Researcher: A histidine in a loop beside a largely hydrophobic pair of helices marks this site on a bacterial PIN domain-containing protein.

The target sequence is: MSNKAIVLDANILIRAVLGTRVRELVMAHVHAVQFFAPDVAYTDARKYLPALLEKRGVASESAIAVLDSLVPLIQIVDAEIYGDAQAAALQRIGARDADDWPVLACAMAIGCPVWTEDADFFGTGVATWTTDRIQFYLN

The starting nanobody is: EVQLVESGGGLVQPGRSLTLSCAASGSNFSLQIMGWYRQAPGKQRELVAAIGGILTHEADSVKGRFTISRDNAKNSIYLQMNSLRPEDTALYYCARIQQTLGITIYWGQGTQVTVSS

Structure prediction before any mutation:
């Protein structure tokens, strides 16, 4: 059986830190599914988590530790791997949100779907799974 | 070289508790994804619990009853099994889950857990 793969965007990484559902789905499937995120998605999550937690009155040190612990579970993809797909990704999603190109390019380079809640990925030629629906892909 | 040695299985009455242990060899234990699987007669091997770094997961069928834990100083993982039921009867395997180019699972020899009156 071929192993499945999927690319997560930064918002899904942040949900994995702040809640339990994304983490539980990932941990339940690490034996059969490879999870990826582009390097910039981790950089963005690390940058924005402290501000998000300050608004909620939660210490950011434990959240950063959780984010760091996700790396063995959700592998970082270096821009050298997906960067050649930048022009193609921008053609597909750039008019909607150019900042989404690394996630799309990463999925194009690996040849797998995107896990996101962002509708801007629909119609880009890459399959898109929301958290409510992703169990149909992971199984 | 990775070696996984399970212990702690046995015969136990329903409602009782049991702790499984798995000692792992090799470097970088604290960075490895590890888990407990079980295989009952006539069934496929299924995930019971997994641990990666500080994050843990227990399967829905055992959630609230079984807890996975890790002791990095002893290079060991554990499965605390409370409120055991006859349907928990199975051969329990320790596993290391390696995600590189694809997924490889390294298995221990297994330890039998039998829950009956």
């Amino acid at each position: 059986m071929s192993n499945k793969a999927i690319v997560l965007d930064a918002n899904i990484l942040i949900r994995a830190v702040l809640g339990t559902r994304v983490r539980e789905l990932v941990m339940a499937h690490v034996h059969a599914v490879q999870f990826f995120a582009p390097d910039v998605a981790y950089t963005d999550a690390r940058k924005y988590l402290p501000a998000l937690l300050e608004k909620r009155g939660v210490a950011s040190e434990s959240a950063i530790a959780v984010l760091d612990s996700l790396v063995p579970l959700i592998q970082i993809v270096d821009a050298e791997i997906y960067g050649d797909a930048q022009a193609a990704a921008l053609q597909r999603i750039g008019a909607r949100d150019a900042d989404d190109w690394p996630v799309l390019a990463c999925a194009m380079a690996i040849g797998c779907p995107v896990w996101t809640e962002d509708a801007d990925f629909f119609g880009t030629g890459v399959a898109t799974w929301t958290t409510d629906r992703i169990q149909f892909y992971l199984n | 070289e990775v070696q996984l040695v399970e212990s702690g299985g046995g015969l136990v009455q329903p409602g009782r508790s049991l702790t499984l242990s798995c000692a792992a060899s090799g470097s970088n234990f604290s960075l490895q994804i590890m888990g407990w699987y079980r295989q009952a007669p006539g069934k496929q091997r299924e995930l019971v619990a997994a641990i990666g770094g500080i994050l843990t997961h227990e399967a829905d069928s055992v959630k609230g009853r079984f807890t996975i834990s890790r002791d990095n100083a002893k290079n060991s993982i554990y499965l605390q099994m409370n409120s055991l039921r006859p349907e928990d009867t199975a051969l329990y395997y320790c596993a290391r889950i390696q995600q590189t180019l694809g997924i490889t699972i390294y298995w221990g020899q297994g330890t039998q857990v039998t829950v009956s009156s």

Numbering runs sequentially along each chain, not by an antibody scheme. What are the comparisons based on?

Modeller: Structures and binding changes alike come from computed predictions, not measurements. Each round makes swaps in the current lead and is judged against it.

Researcher: What would you expect from H57Y, in CDR2?

Modeller: Stronger predicted binding, so it becomes the current lead. The histidine rests against the target's Met27 and Ala28. Tyrosine keeps both and reaches Glu24, suggesting that the larger ring covers this helix better. Nearby, binder Leu55 also picks up target Met27.

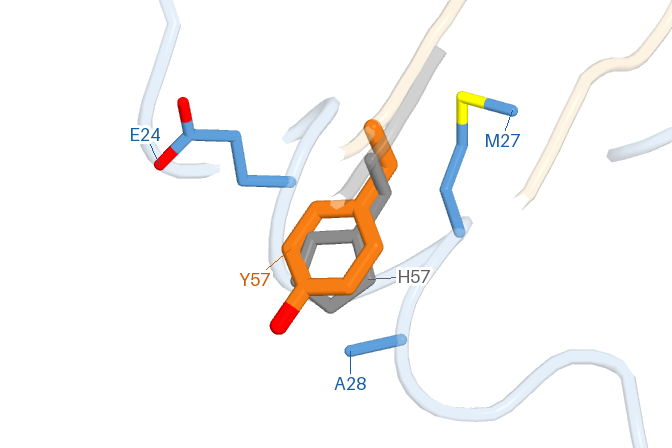
H57Y, with the old side chain gray, the new one orange, and target Glu24, Met27 and Ala28 blue. Only one of the repeated predictions is pictured each time, with dashes for its possible hydrogen bonds; the text follows the consensus of the predictions, so the two can differ.

Researcher: Is G52M, also in CDR2, neutral for binding?

Modeller: No, it's predicted to be beneficial, and it carries forward. Glycine only grazes the target's Met27 and Ser69, whereas methionine lies against Pro72 and Leu73, probably filling unused hydrophobic space. The backbone of binder Ile54 also gains a hydrogen bond to target Ser69.

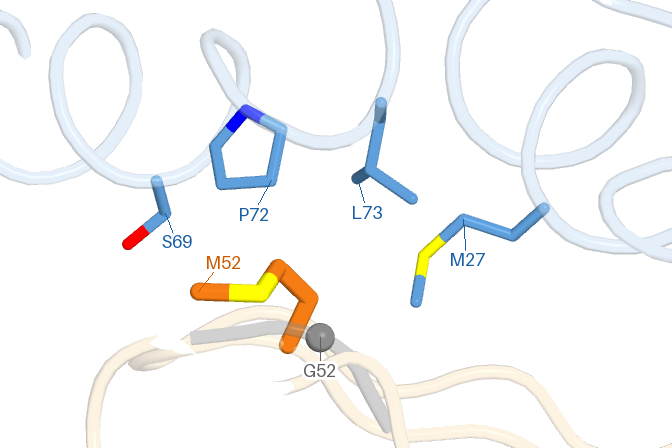
G52M with target Met27, Ser69, Pro72 and Leu73.

Researcher: If I97M were made in CDR3, would binding suffer?

Modeller: Yes, severely in the prediction, so isoleucine stays. Methionine keeps target Val30 and adds His31, but binder Gln99 loses hydrogen bonds to target Val33 and Gln75. The longer side chain may gain its contact by unsettling the loop.

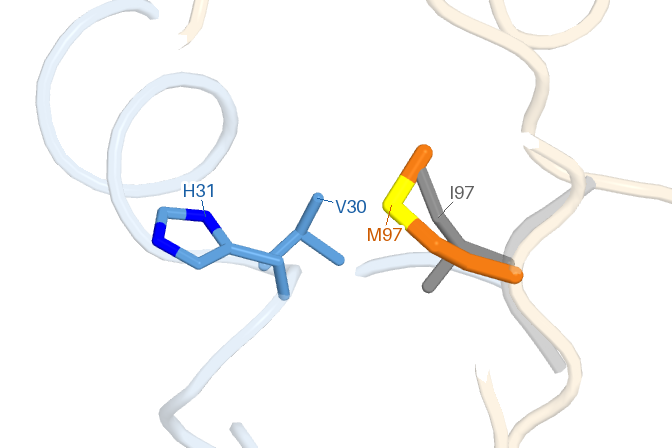
I97M beside target Val30 and His31.

Researcher: What should I expect from Y57K+Q99L, across CDR2 and CDR3?

Modeller: Expect much weaker binding; neither swap is kept. The variant has no reliable modelled placement, so its contacts are unknown. Lysine removes the ring covering target Glu24, Met27 and Ala28, and leucine cannot make glutamine's side-chain hydrogen bonds. Either could be responsible.

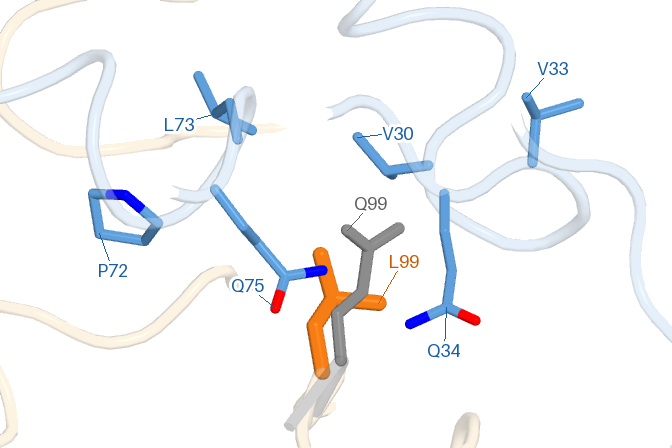
Q99L, overlaid on the earlier design's pose, with target Val30, Val33, Gln34 and Gln75.

Researcher: Is L55Y a neutral change in CDR2?

Modeller: No, it's computed to be detrimental, and leucine remains. Leucine touches the target's Arg23, Met27, Val66, Ser69 and Leu70. Tyrosine adds a hydrogen bond to Ser69 but gives up Met27 and Val66, so its ring seems to fit less well between the helices.

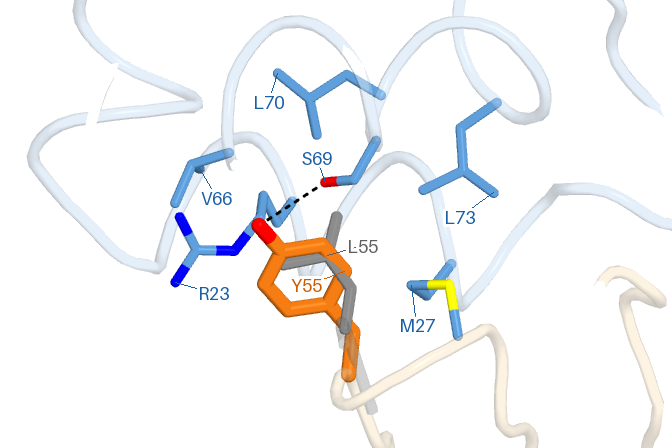
L55Y among target Arg23, Met27, Val66, Ser69 and Leu70.

Researcher: Would binding suffer with I54Q, next door?

Modeller: Yes, predicted binding falls, and the swap is dropped. Isoleucine sits against the target's Ala65 and Val66, with its backbone bonded to Ser69. Glutamine holds no lasting contact, perhaps because its polar amide prefers water to that surface.

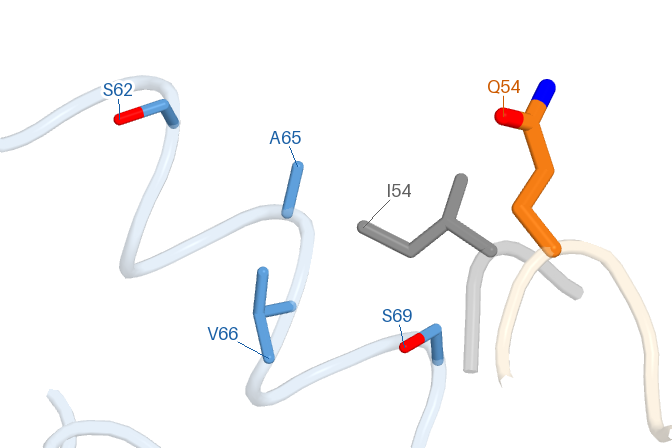
I54Q near target Ser62, Ala65, Val66 and Ser69.

Researcher: What would you expect if L55S+Q99R were applied?

Modeller: Far weaker modelled binding, so the current lead stands. Serine only skims target Arg23 and Met27, and binder Ile54 loses its hold too. Arginine keeps glutamine's bonds to the backbone of target Val30 and Val33, adding Leu73 but losing Gln75. Lost CDR2 packing is a plausible cause, though this round cannot separate the swaps.

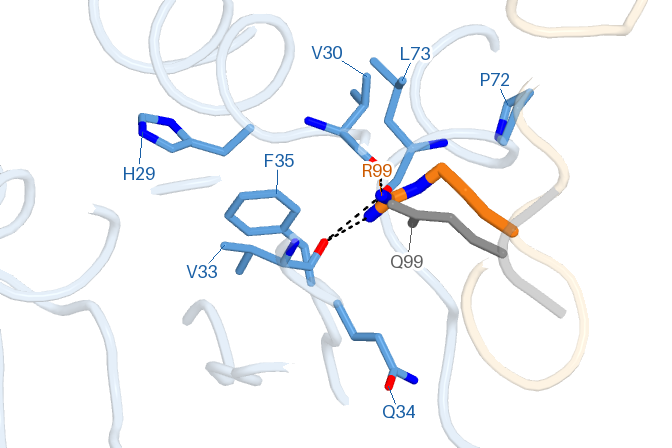
Q99R with target Val30, Val33, Gln34 and Leu73.

Researcher: Is Y57H neutral as far as binding goes?

Modeller: No, it's predicted to be very detrimental, so tyrosine stays. The nanobody docks differently, with this position leaving the target's Glu24, Met27 and Ala28 to hydrogen-bond with Glu80 and Asp84. The starting design holds the original site with this same histidine, so its effect seems to depend on the surrounding sequence.

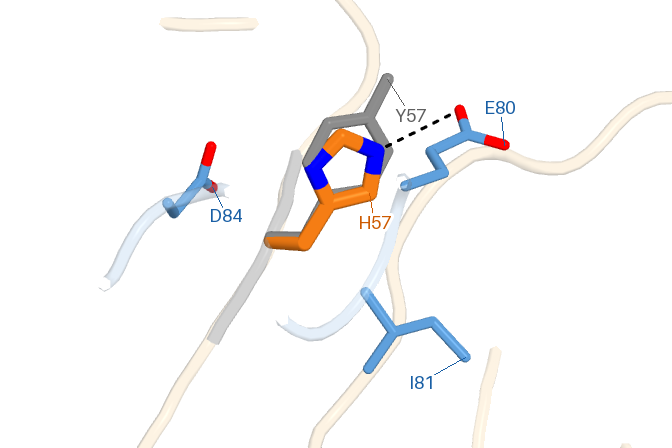
Y57H, with the old binder overlaid on the new pose, beside target Glu80, Ile81 and Asp84.

Researcher: If I103H were made in CDR3, would binding suffer?

Modeller: Yes, the computed loss is large, and the swap is set aside. Isoleucine spans the target's Asn3 and the stretch from His31 to Gln34. With histidine, no dependable arrangement emerges. A flat, polar ring may be a poor substitute for that branched hydrocarbon.

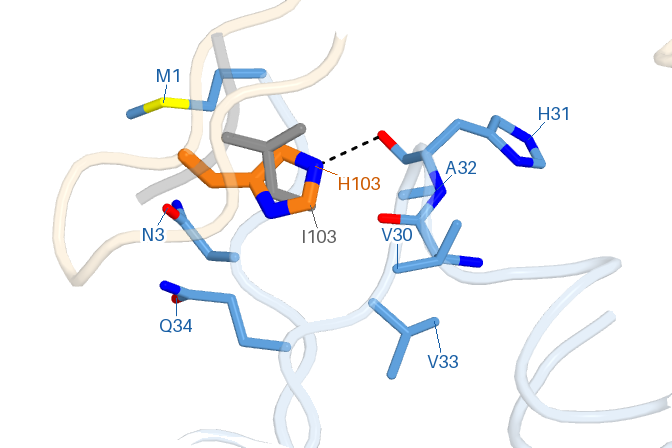
I103H with target Asn3, His31, Ala32, Val33 and Gln34.

Researcher: What do you expect from M52V+G53T, in CDR2?

Modeller: Expect stronger binding, and both swaps join the current lead. Valine retains methionine's contacts with target Pro72 and Leu73. Where glycine hardly meets target Ser69, threonine presses against it and hydrogen-bonds to its backbone. Binder Ile54 shifts from target Ala65 and Val66 onto Ser69. Both new residues branch near the backbone and might stiffen the loop, but neither can take the credit alone.

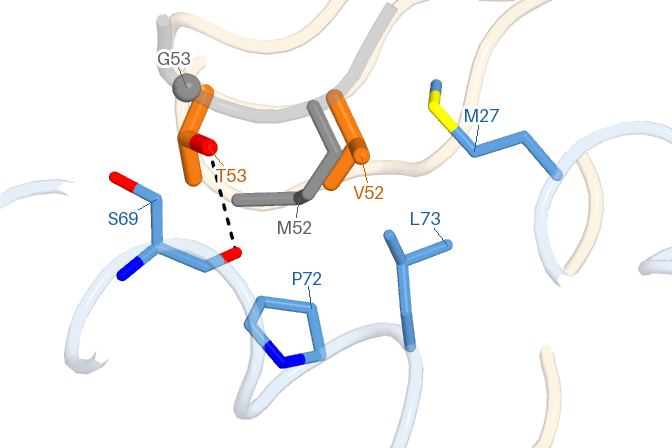
M52V+G53T with target Met27, Ser69, Pro72 and Leu73.

Researcher: Is Q99R neutral on its own?

Modeller: Yes, about neutral in the prediction, so glutamine remains. Arginine preserves the bonds to the backbone of target Val30 and Val33 and adds others to Pro72 and Leu73, while binder Thr53 loses its bond to target Ser69. This points toward L55S as the trouble in the earlier pair, although CDR2 now differs.

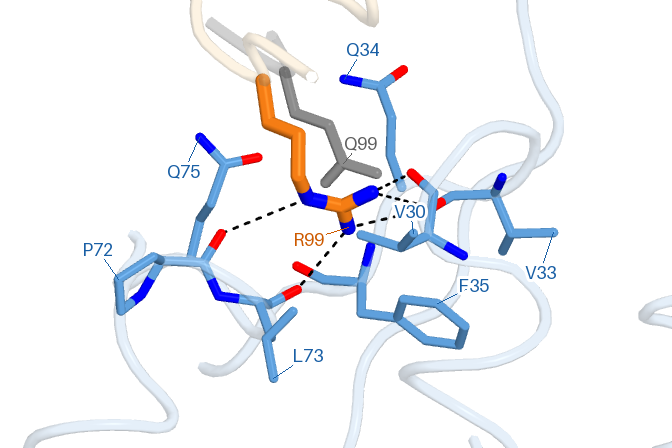
Q99R among target Val30, Val33, Pro72, Leu73 and Gln75.

Researcher: Would Y57R make binding suffer?

Modeller: Yes, modelled binding drops sharply, and tyrosine is retained. Its ring covers target Glu24, Met27 and Ala28, whereas the arginine variant cannot be placed with confidence. A positive charge might look attractive near Glu24, but tyrosine's packing appears to matter more.

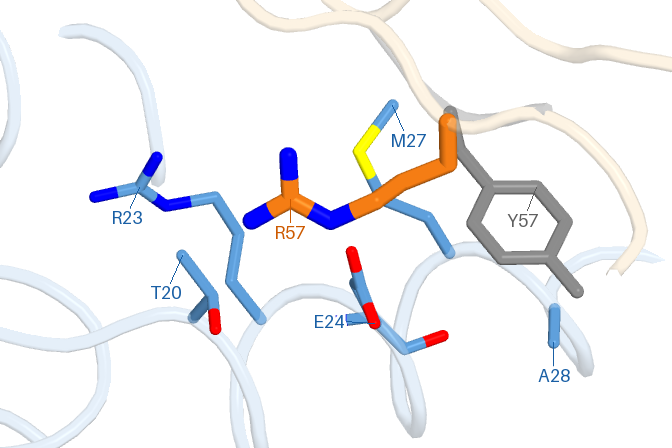
Y57R, overlaid on the earlier design's pose, with target Arg23, Glu24, Met27 and Ala28.

Researcher: What would you expect with T53S+L55T?

Modeller: Weaker predicted binding, so neither is kept. Serine still touches target Ser69 but loses the bond to its backbone. Threonine in place of leucine keeps target Met27 and gains Arg23 while losing Ser69 and Leu70. Both side chains shrink, and either could loosen CDR2.

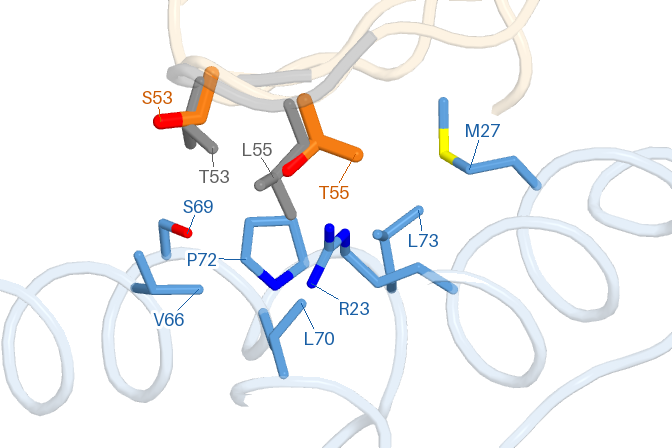
T53S+L55T with target Arg23, Met27, Ser69 and Leu70.

Researcher: Is I51R, at the start of CDR2, a neutral swap?

Modeller: No, it's detrimental in the prediction and is dropped. Both residues merely brush target Met27, so direct contacts don't explain it. The effect may be indirect, since binder Thr53 and Gln99 lose hydrogen bonds to target Ser69 and Gln75, respectively.

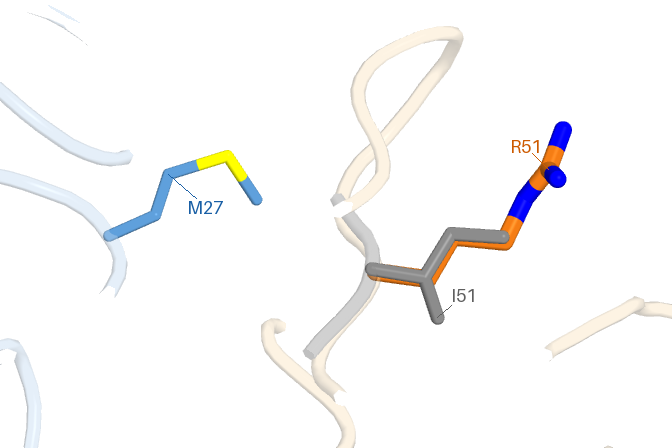
I51R near target Met27.

Researcher: If G102H were made in CDR3, would binding suffer?

Modeller: No, it's expected to hold steady, and the current lead stays. Like glycine, histidine scarcely reaches the target's Asn3 and Gln34. The backbone of binder Thr100 gains a hydrogen bond to target Gln34, without a clear benefit.

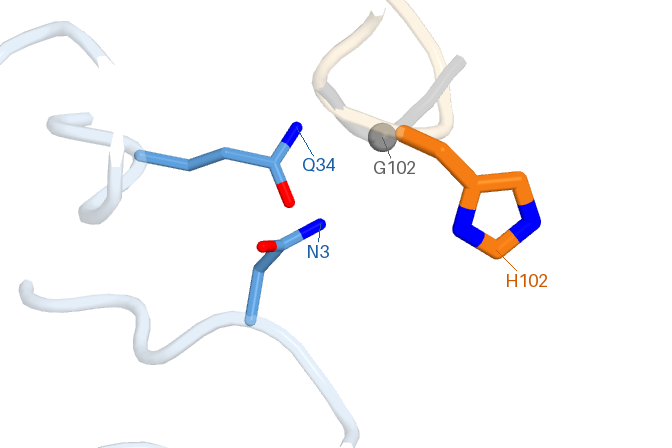
G102H beside target Asn3 and Gln34.

Researcher: What would you expect from G102S?

Modeller: Expect roughly unchanged binding, so glycine stays. Serine also sits at the fringe of target Asn3 and Gln34, and the same bond from binder Thr100 appears. This side chain seems to contribute little.

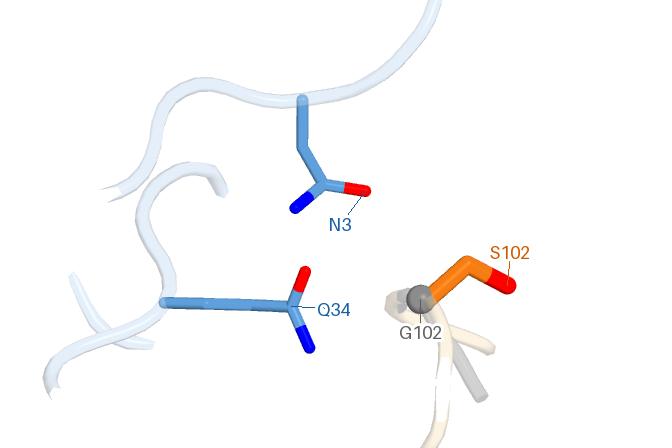
G102S beside target Asn3 and Gln34.

Researcher: Which design ranks best overall?

Modeller: The one carrying G52V+G53T+H57Y relative to the start. Its predicted binding is far better, and its interface is modelled with confidence.

Its sequence is: EVQLVESGGGLVQPGRSLTLSCAASGSNFSLQIMGWYRQAPGKQRELVAAIVTILTYEADSVKGRFTISRDNAKNSIYLQMNSLRPEDTALYYCARIQQTLGITIYWGQGTQVTVSS

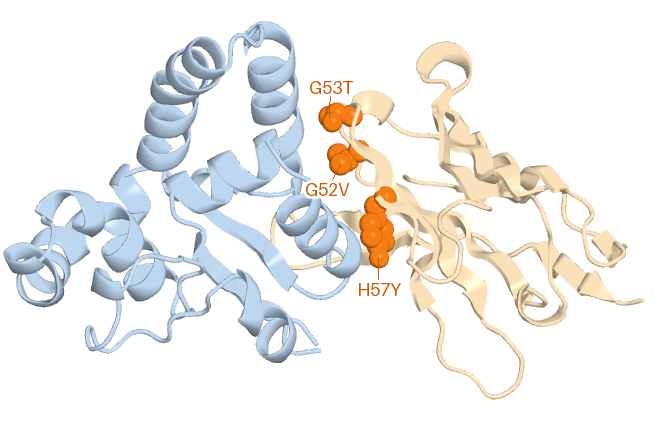
The whole final complex, with the target pale blue, the binder pale orange, and side chains that differ from the start as orange spheres.

Researcher: What does this target want from a binder?

Modeller: The predictions favor a CDR2 that packs closely across the helices. Binder Tyr57 covers target Glu24, Met27 and Ala28, Leu55 bridges target Met27 and Leu70, and hydrophobic Ile54 does better than glutamine. As a pair, binder Val52 and Thr53 supply packing against target Pro72 and Leu73 and a hydrogen bond to Ser69.

Around the target's His31, which framework Tyr37 contacts, they favor branched hydrophobic side chains at binder positions 97 and 103. Position 99 suits a donor, glutamine or arginine, that can bond to the backbone of target Val30 and Val33, while binder position 102 tolerates glycine, serine or histidine.

On the binder, the predictions argue against histidine or a positive charge at 57, methionine at 97, histidine at 103, arginine at 51, and tyrosine or, probably, small polar residues at 55.